# Mutating a nanobody against a blue copper domain

The target is a blue (type 1) copper domain-containing protein from Methanomicrobia, possibly just one domain of it.

Target sequence: MVAITLTAEGMAFDTKEITVPAGSPVEMTFENRDTGVPHNFALYRDSSAAEKFFAGEVITGPKTVTYTFTAPSGKGRFFFRCDVHPKMMTGAFVTT

Starting nanobody (VHH) sequence: QVQLQESGGGLVQAGGSLRLSCAASGSIYIINVMGWYRQAPGKEREFVATITIDGITDYADSVKGRFTISRDNAKNTVYLQMNSLKPEDTAVYYCAVFARRISNPNDWSPYWGQGTQVTVSS

The two are predicted to dock like this:
Amino acid sequence: MVAITLTAEGMAFDTKEITVPAGSPVEMTFENRDTGVPHNFALYRDSSAAEKFFAGEVITGPKTVTYTFTAPSGKGRFFFRCDVHPKMMTGAFVTT
Amino acid sequence: QVQLQESGGGLVQAGGSLRLSCAASGSIYIINVMGWYRQAPGKEREFVATITIDGITDYADSVKGRFTISRDNAKNTVYLQMNSLKPEDTAVYYCAVFARRISNPNDWSPYWGQGTQVTVSS
């Protein structure tokens, strides 16, 4: 189990890149610090969002939840975003 | 403190238009994102539209093509042009800005307006 944290604050994630071993089970602590604002974390193959690997429950801040998912099995660079704010809140999910 | 002043709500018939505006004041703040959220009775507050200082926009799927967000950076004012209004657009519309004090680069916070009622009759 790979334990990571991700924070949403000011309409931004606190990192633009997450790196984990390919195929690893991930336990993500997701903290939404934006009072009254809905955010989540969702993981896709690329920016088209056509292939979804994971989409977390949308939470309205301030709130913290745990997301559990399996990282993509192949090595590569994948796309994560907030599904509520898909253009302005994005980043790369890298598997090694 | 960021102060928000919303205007432009009201009663309109389906198919009609309204333009909301929200002016943000606070000379010691930097505002990076401005936007609109709405809440109908008995429902959770939902995203409508946002715009960054650089002009990047996001829209909820339910309003895309009908609503247009814009901002005047010199006036710290955000606008929502709402066209082709439907009864399901009836809600209190809240202005939100994401701002930090000039002196504190790591303290981004949302600030909320009091809301303006939009009512769309059939």

Nanobody numbering is sequential along the chain, not an antibody scheme. All structures and binding effects here are computed, and none has been measured.

The site gathers three stretches of target loop and strand: Glu9 to Met11, Asp34 to Pro38, and Val84 to Met88. The binder's CDR1 and CDR3 meet the first, its CDR3 and framework the second, and its CDR2 and framework the third. Each mutant is made from and compared with the baseline, the best design so far.

## P110L

Q: What does P110L, in the binder's CDR3, do to the interaction with the target?

A: It is predicted to loosen it greatly. Pro110 rests against target Asp34, Thr35 and Val37, but with leucine the model finds no reliable bound arrangement. The longer side chain may not fit here.

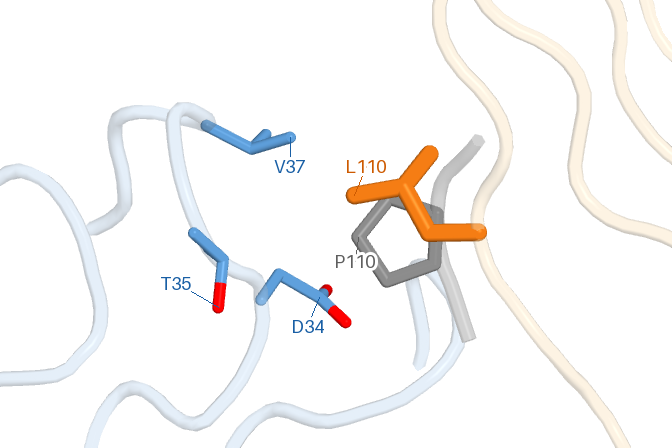
P110L beside target Asp34, Thr35 and Val37, with the old side chain gray, the new one orange and target residues blue. The close-ups each come from a single predicted structure, whose polar contacts are dashed; the discussion ignores those that don't recur across predictions.

## D58N

Q: Does binding go up, go down or stay flat with D58N in CDR2?

A: Sharply down, in the prediction. Binder Asp58 lies along target His85, Pro86, Lys87 and Met88, hydrogen-bonding to the backbone of the last two. With asparagine, no convincing complex emerges. The two side chains are similar in shape, so the negative charge or the pair of accepting oxygens probably matters.

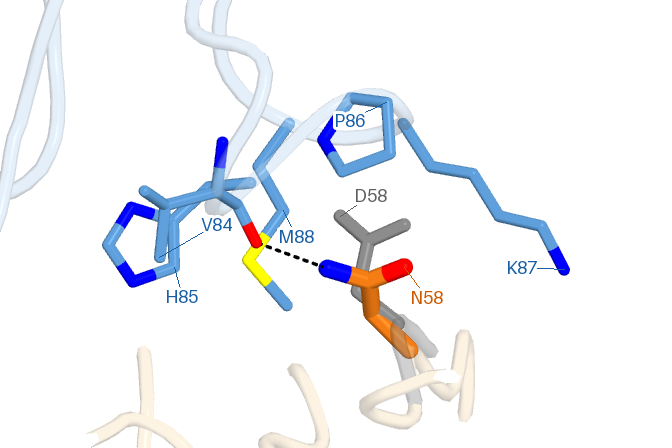
D58N with target residues Val84 through Met88.

## P110V

Q: Would you expect P110V to destabilise the binder–target complex?

A: No, the complex is likely stabilised. Valine keeps proline's contacts with target Asp34 and Val37, though not with Thr35, so extra contact at this position does not explain the gain. Being shorter than leucine, it may simply fit better. P110V joins the baseline.

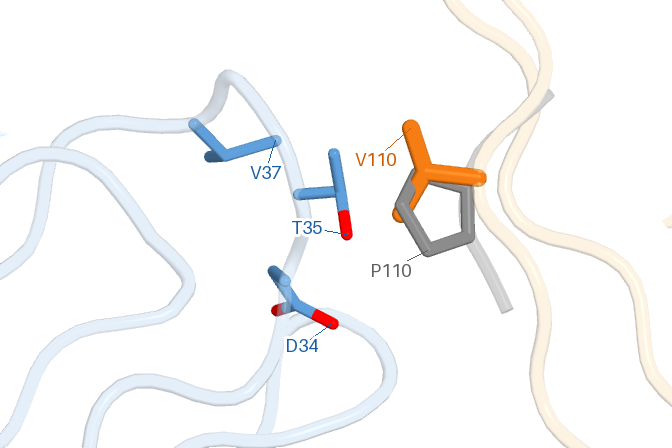
P110V with target Asp34, Thr35 and Val37.

## D58Y

Q: How does D58Y change binding to the target?

A: It severely erodes predicted binding. The mutant has no trustworthy docked structure. A bulky, neutral ring is presumably a poor substitute for the carboxylate that bonds to the backbone of target Lys87 and Met88.

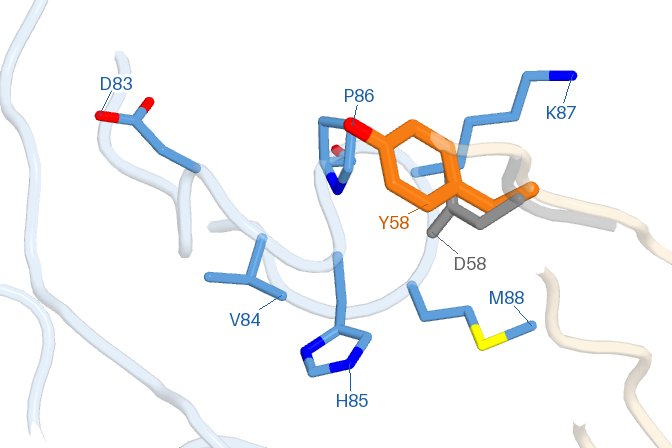
D58Y laid onto the earlier design's pose, with target Asp83 through Met88.

## F98I

Q: What does F98I, in CDR3, do to the interaction?

A: The modelled interaction loosens. Binder Phe98 spans two target stretches, touching Gly10 and Met11 on one side and Asp34 and Val37 on the other. Isoleucine reaches only the first pair, and binder Trp108 loses a contact with target Glu9. Hydrophobic character without the ring seems insufficient.

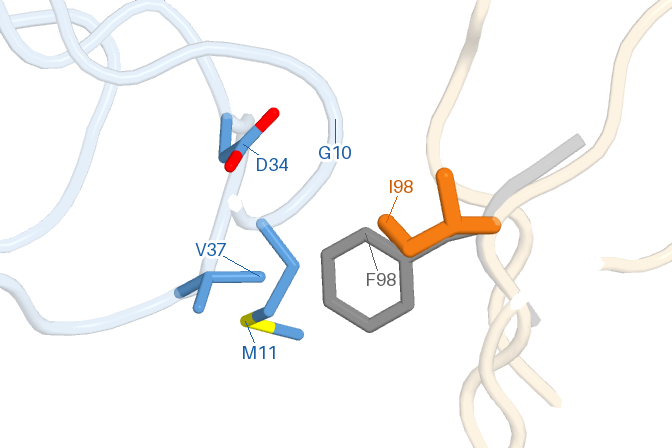
F98I with target Gly10, Met11, Asp34 and Val37.

## F98Y

Q: Up, down or flat: how does F98Y affect binding?

A: Predicted binding goes far down. Of phenylalanine's four target partners, tyrosine keeps only Met11, and binder Trp108 comes away from target Glu9 and Gly10. The added hydroxyl may be hard to accommodate in this spot.

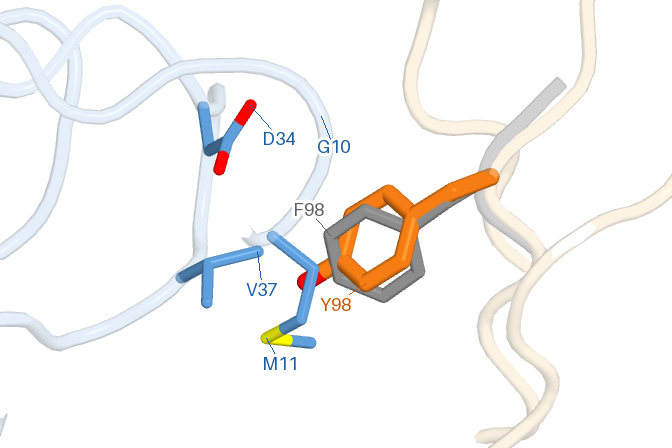
F98Y among target Gly10, Met11, Asp34 and Val37.

## F98L

Q: Would you expect F98L to destabilise the complex?

A: Yes, it is likely to be strongly destabilised. Leucine keeps target Gly10 and Met11 but misses Asp34 and Val37, again suggesting that the ring's reach matters. Binder Val33 gains contact with target Met88, but binder Asp58 stops packing against that residue, and binder Trp108 leaves target Glu9 and Gly10.

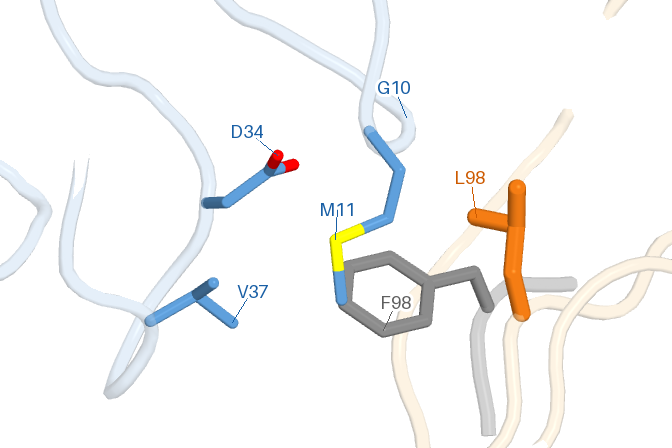
F98L with target Gly10, Met11, Asp34 and Val37.

## V110G

Q: Briefly, how does V110G change binding?

A: It erodes modelled binding. Valine touches target Asp34 and Val37, whereas glycine makes no consistent contact. Binder Phe98 also loses target Gly10 and Asp34, although binder Ile56 picks up target Lys87 and Met88. Position 110 appears to need a side chain of modest size, perhaps partly to steady CDR3.

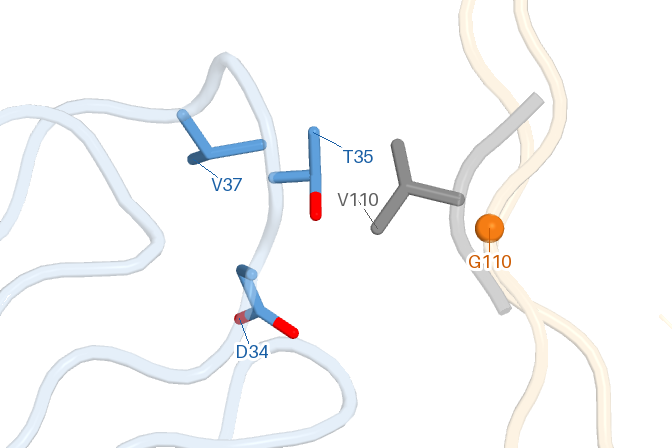
V110G with target Asp34, Thr35 and Val37.

## D58T

Q: What does D58T do to the interaction?

A: It is predicted to loosen it drastically. Aspartate's hold on target His85 through Met88 gives way to a complex the model cannot place with confidence. Threonine is small and polar, but it lacks the carboxylate that this loop seems to favor.

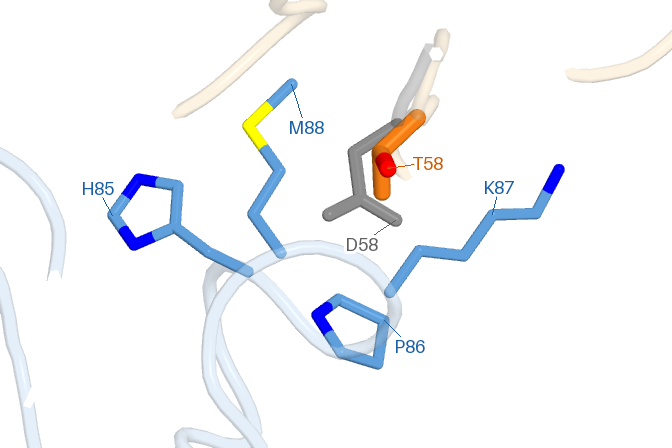
D58T laid onto the earlier design's pose, with target His85 through Met88.

## F98H

Q: Is binding up, down or flat with F98H?

A: Steeply down, as computed. Histidine still touches target Gly10 and Met11 and adds a hydrogen bond to the Gly10 backbone. However, it loses target Asp34 and Val37, and binder Trp108 loses target Glu9. One new bond apparently cannot replace the packing of a larger, nonpolar ring.

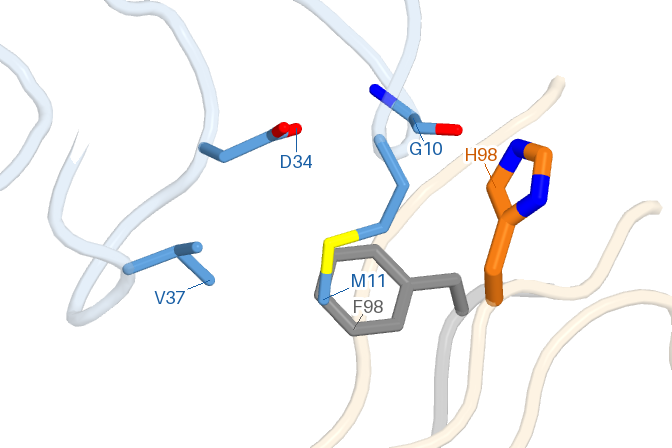
F98H with target Gly10, Met11, Asp34 and Val37.

## T52Y

Q: Would you expect T52Y, in CDR2, to destabilise the complex?

A: Yes, the complex is likely destabilised. Binder Thr52 touches only target Met88. Tyrosine keeps that contact, reaches target Met11 and hydrogen-bonds to its backbone, but binder Thr50 loses Met88. The larger residue may disturb the fit of CDR2 by more than its new contacts repay.

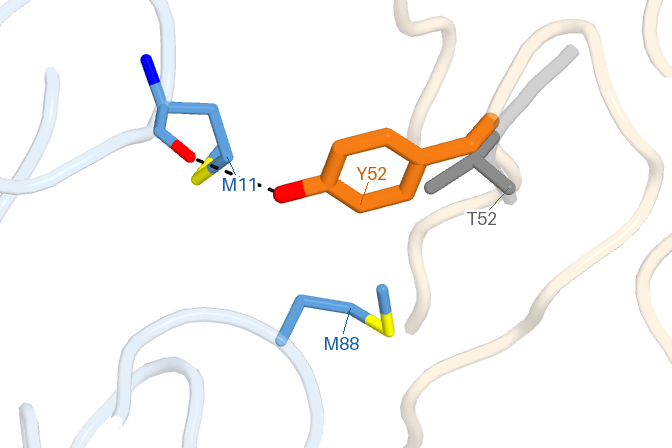
T52Y with target Met11 and Met88.

## W108N

Q: How does W108N, in CDR3, change binding?

A: It boosts predicted binding. Tryptophan lies against target Glu9 and Gly10, while asparagine touches only Glu9. Meanwhile, binder Val110 gains contact with target Thr35. A smaller polar residue may suit the charged glutamate and let CDR3 settle more comfortably. W108N joins P110V in the baseline.

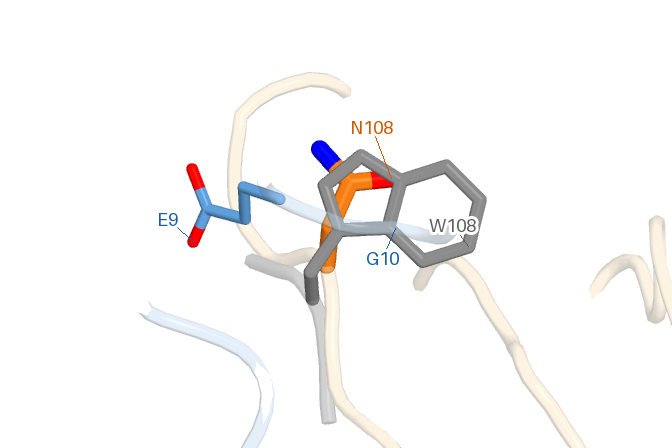
W108N with target Glu9 and Gly10.

## D58L

Q: What does D58L do to the interaction?

A: It greatly loosens the modelled interaction, leaving no dependable binding pose. Leucine branches like aspartate, but its side chain cannot hydrogen-bond to the backbone of target Lys87 and Met88. Shape alone does not seem to be enough.

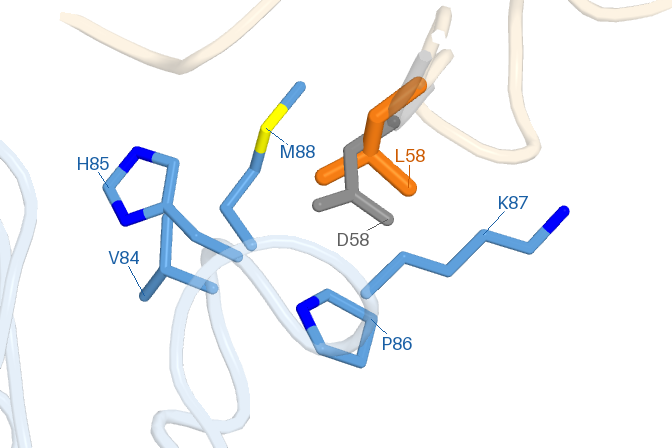
D58L with target Val84 through Met88.

## F98Y alongside Asn108

Q: With Asn108 in the binder, does F98Y send binding up, send it down or leave it flat?

A: Far down, by prediction. This time tyrosine keeps all of phenylalanine's target partners, Gly10, Met11, Asp34 and Val37, so the contacts do not explain the drop. One possibility is the cost of burying a hydroxyl with no hydrogen-bond partner on the target.

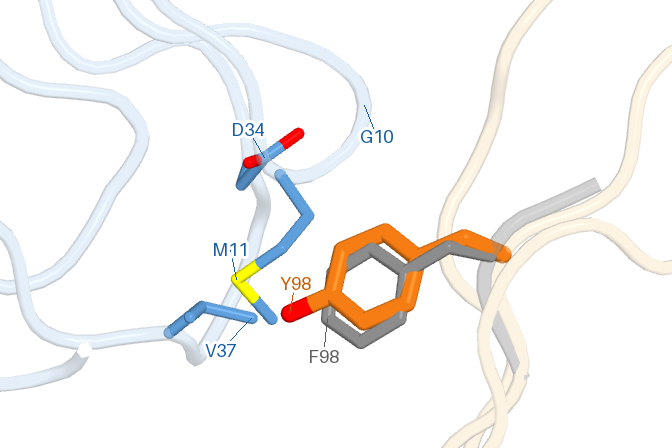
F98Y with target Gly10, Met11, Asp34 and Val37.

## T52I

Q: Would you expect T52I to destabilise the complex?

A: Yes, it is likely less stable. Isoleucine touches target Met88 just as threonine does, so the contacts offer no explanation. Both isoleucine and tyrosine are larger than threonine, which hints that space here is limited.

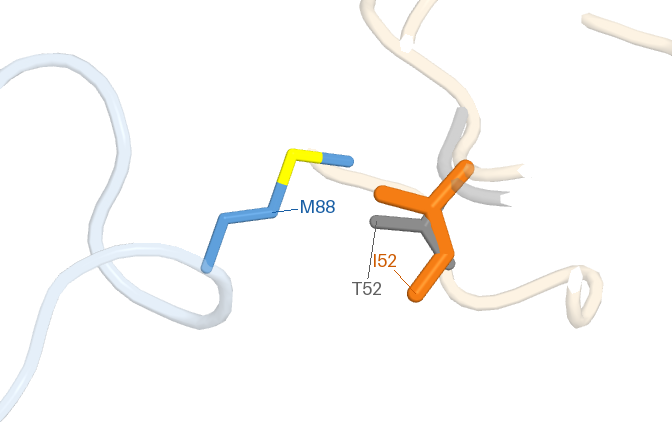
T52I next to target Met88.

## D58N alongside Val110 and Asn108

Q: How does D58N change binding on the current baseline?

A: It erodes predicted binding heavily. Here a bound structure does emerge, and asparagine touches only target Met88. The contacts with target His85, Pro86 and Lys87 vanish along with both backbone hydrogen bonds, and binder Asn108 loses target Glu9. The carboxylate appears to anchor this whole loop.

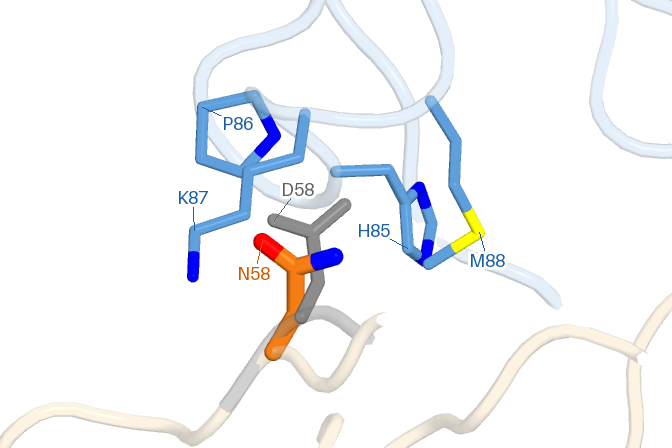
D58N with target His85 through Met88.

## V33W

Q: What does V33W, in CDR1, do to the interaction?

A: It is expected to loosen it a great deal. Tryptophan touches target Met11, as valine does, but binder Phe98 loses target Met11 and Val37, and binder Asn108 loses target Glu9. The large indole ring probably crowds Phe98 out of position.

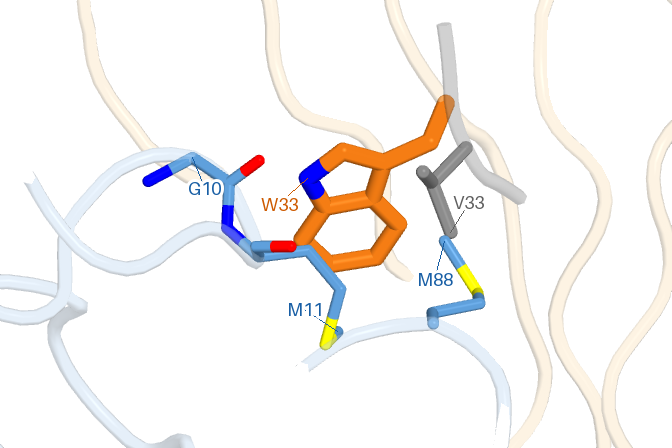
V33W with target Gly10, Met11 and Met88.

## N108Y

Q: Up, down or flat: how does N108Y affect binding?

A: Down, in the model. Tyrosine keeps asparagine's contact with target Glu9 and adds Gly10, while binder Val110 loses target Thr35. This restores the pattern seen with tryptophan, suggesting that a large ring here comes at the expense of the fit further along CDR3.

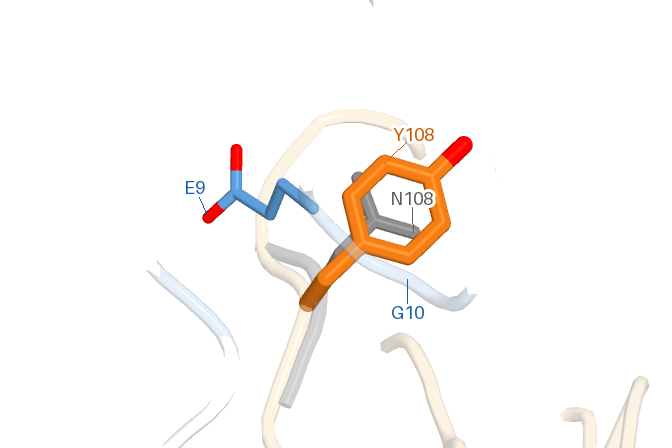
N108Y with target Glu9 and Gly10.

## F98L alongside Asn108

Q: Would you expect F98L to destabilise the complex with Asn108 in the binder?

A: Yes, the complex is likely much less stable. Leucine again holds target Gly10 and Met11 and misses Asp34 and Val37. Binder Val33 gains target Met88, but binder Thr50 and Asp58 both lose it, including Asp58's hydrogen bond to its backbone. Removing the ring seems to unsettle CDR2 as well.

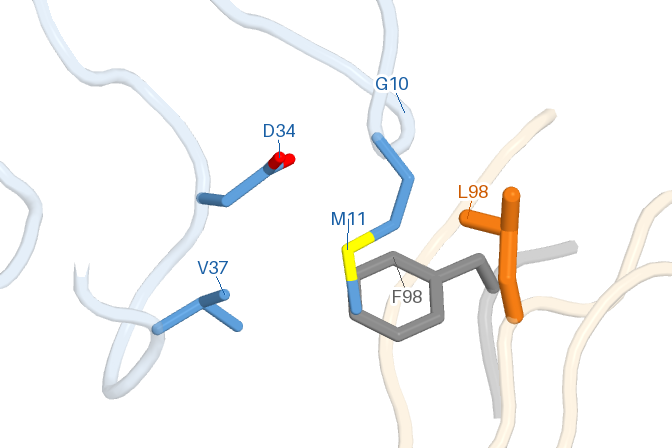
F98L among target Gly10, Met11, Asp34 and Val37.

## What this target wants from a binder

The best design carries P110V and W108N, and its predicted binding is far better than that of the starting nanobody.

Final sequence: QVQLQESGGGLVQAGGSLRLSCAASGSIYIINVMGWYRQAPGKEREFVATITIDGITDYADSVKGRFTISRDNAKNTVYLQMNSLKPEDTAVYYCAVFARRISNPNDNSVYWGQGTQVTVSS

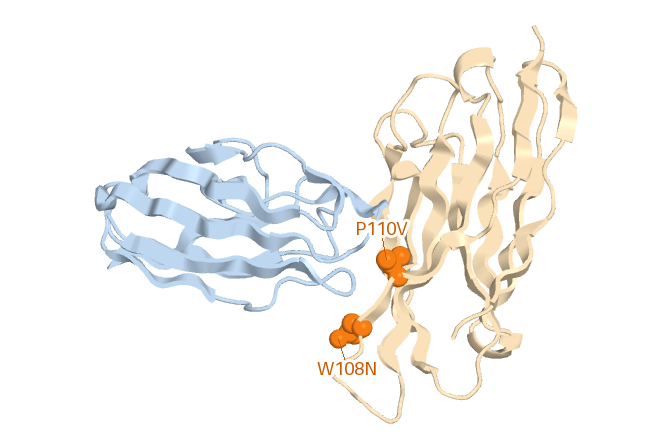
The whole final complex, with the target pale blue, the binder pale orange and the side chains that differ from the start as orange spheres.

The predictions favor keeping two binder anchors. Asp58 offers a carboxylate to the backbone of target Lys87 and Met88, and asparagine, threonine, leucine and tyrosine all fare far worse. Phe98 bridges target Gly10 and Met11 to Asp34 and Val37 with a nonpolar ring that neither the aliphatic residues nor the more polar rings tried can replace.

Around these anchors, the predictions favor compact side chains. Binder position 110 does best with valine against target Asp34, Thr35 and Val37, while leucine seems too long and glycine too small. Position 108 prefers polar asparagine to a large aromatic beside target Glu9. Binder Val33 and Thr52 do better against target Met11 and Met88, respectively, than the bulkier replacements tried.

The binder's framework also contributes: Tyr37 hydrogen-bonds to target His85, Phe47 rests on target Val84 and His85, and Trp112 bonds to the backbone of target Thr35. These residues and binder Thr50 are never mutated, so their preferences remain open.

Overall, the predictions argue against removing the charge at binder position 58, altering the ring at 98, or adding bulk at 33, 52 or 108, even when doing so brings a new contact or hydrogen bond.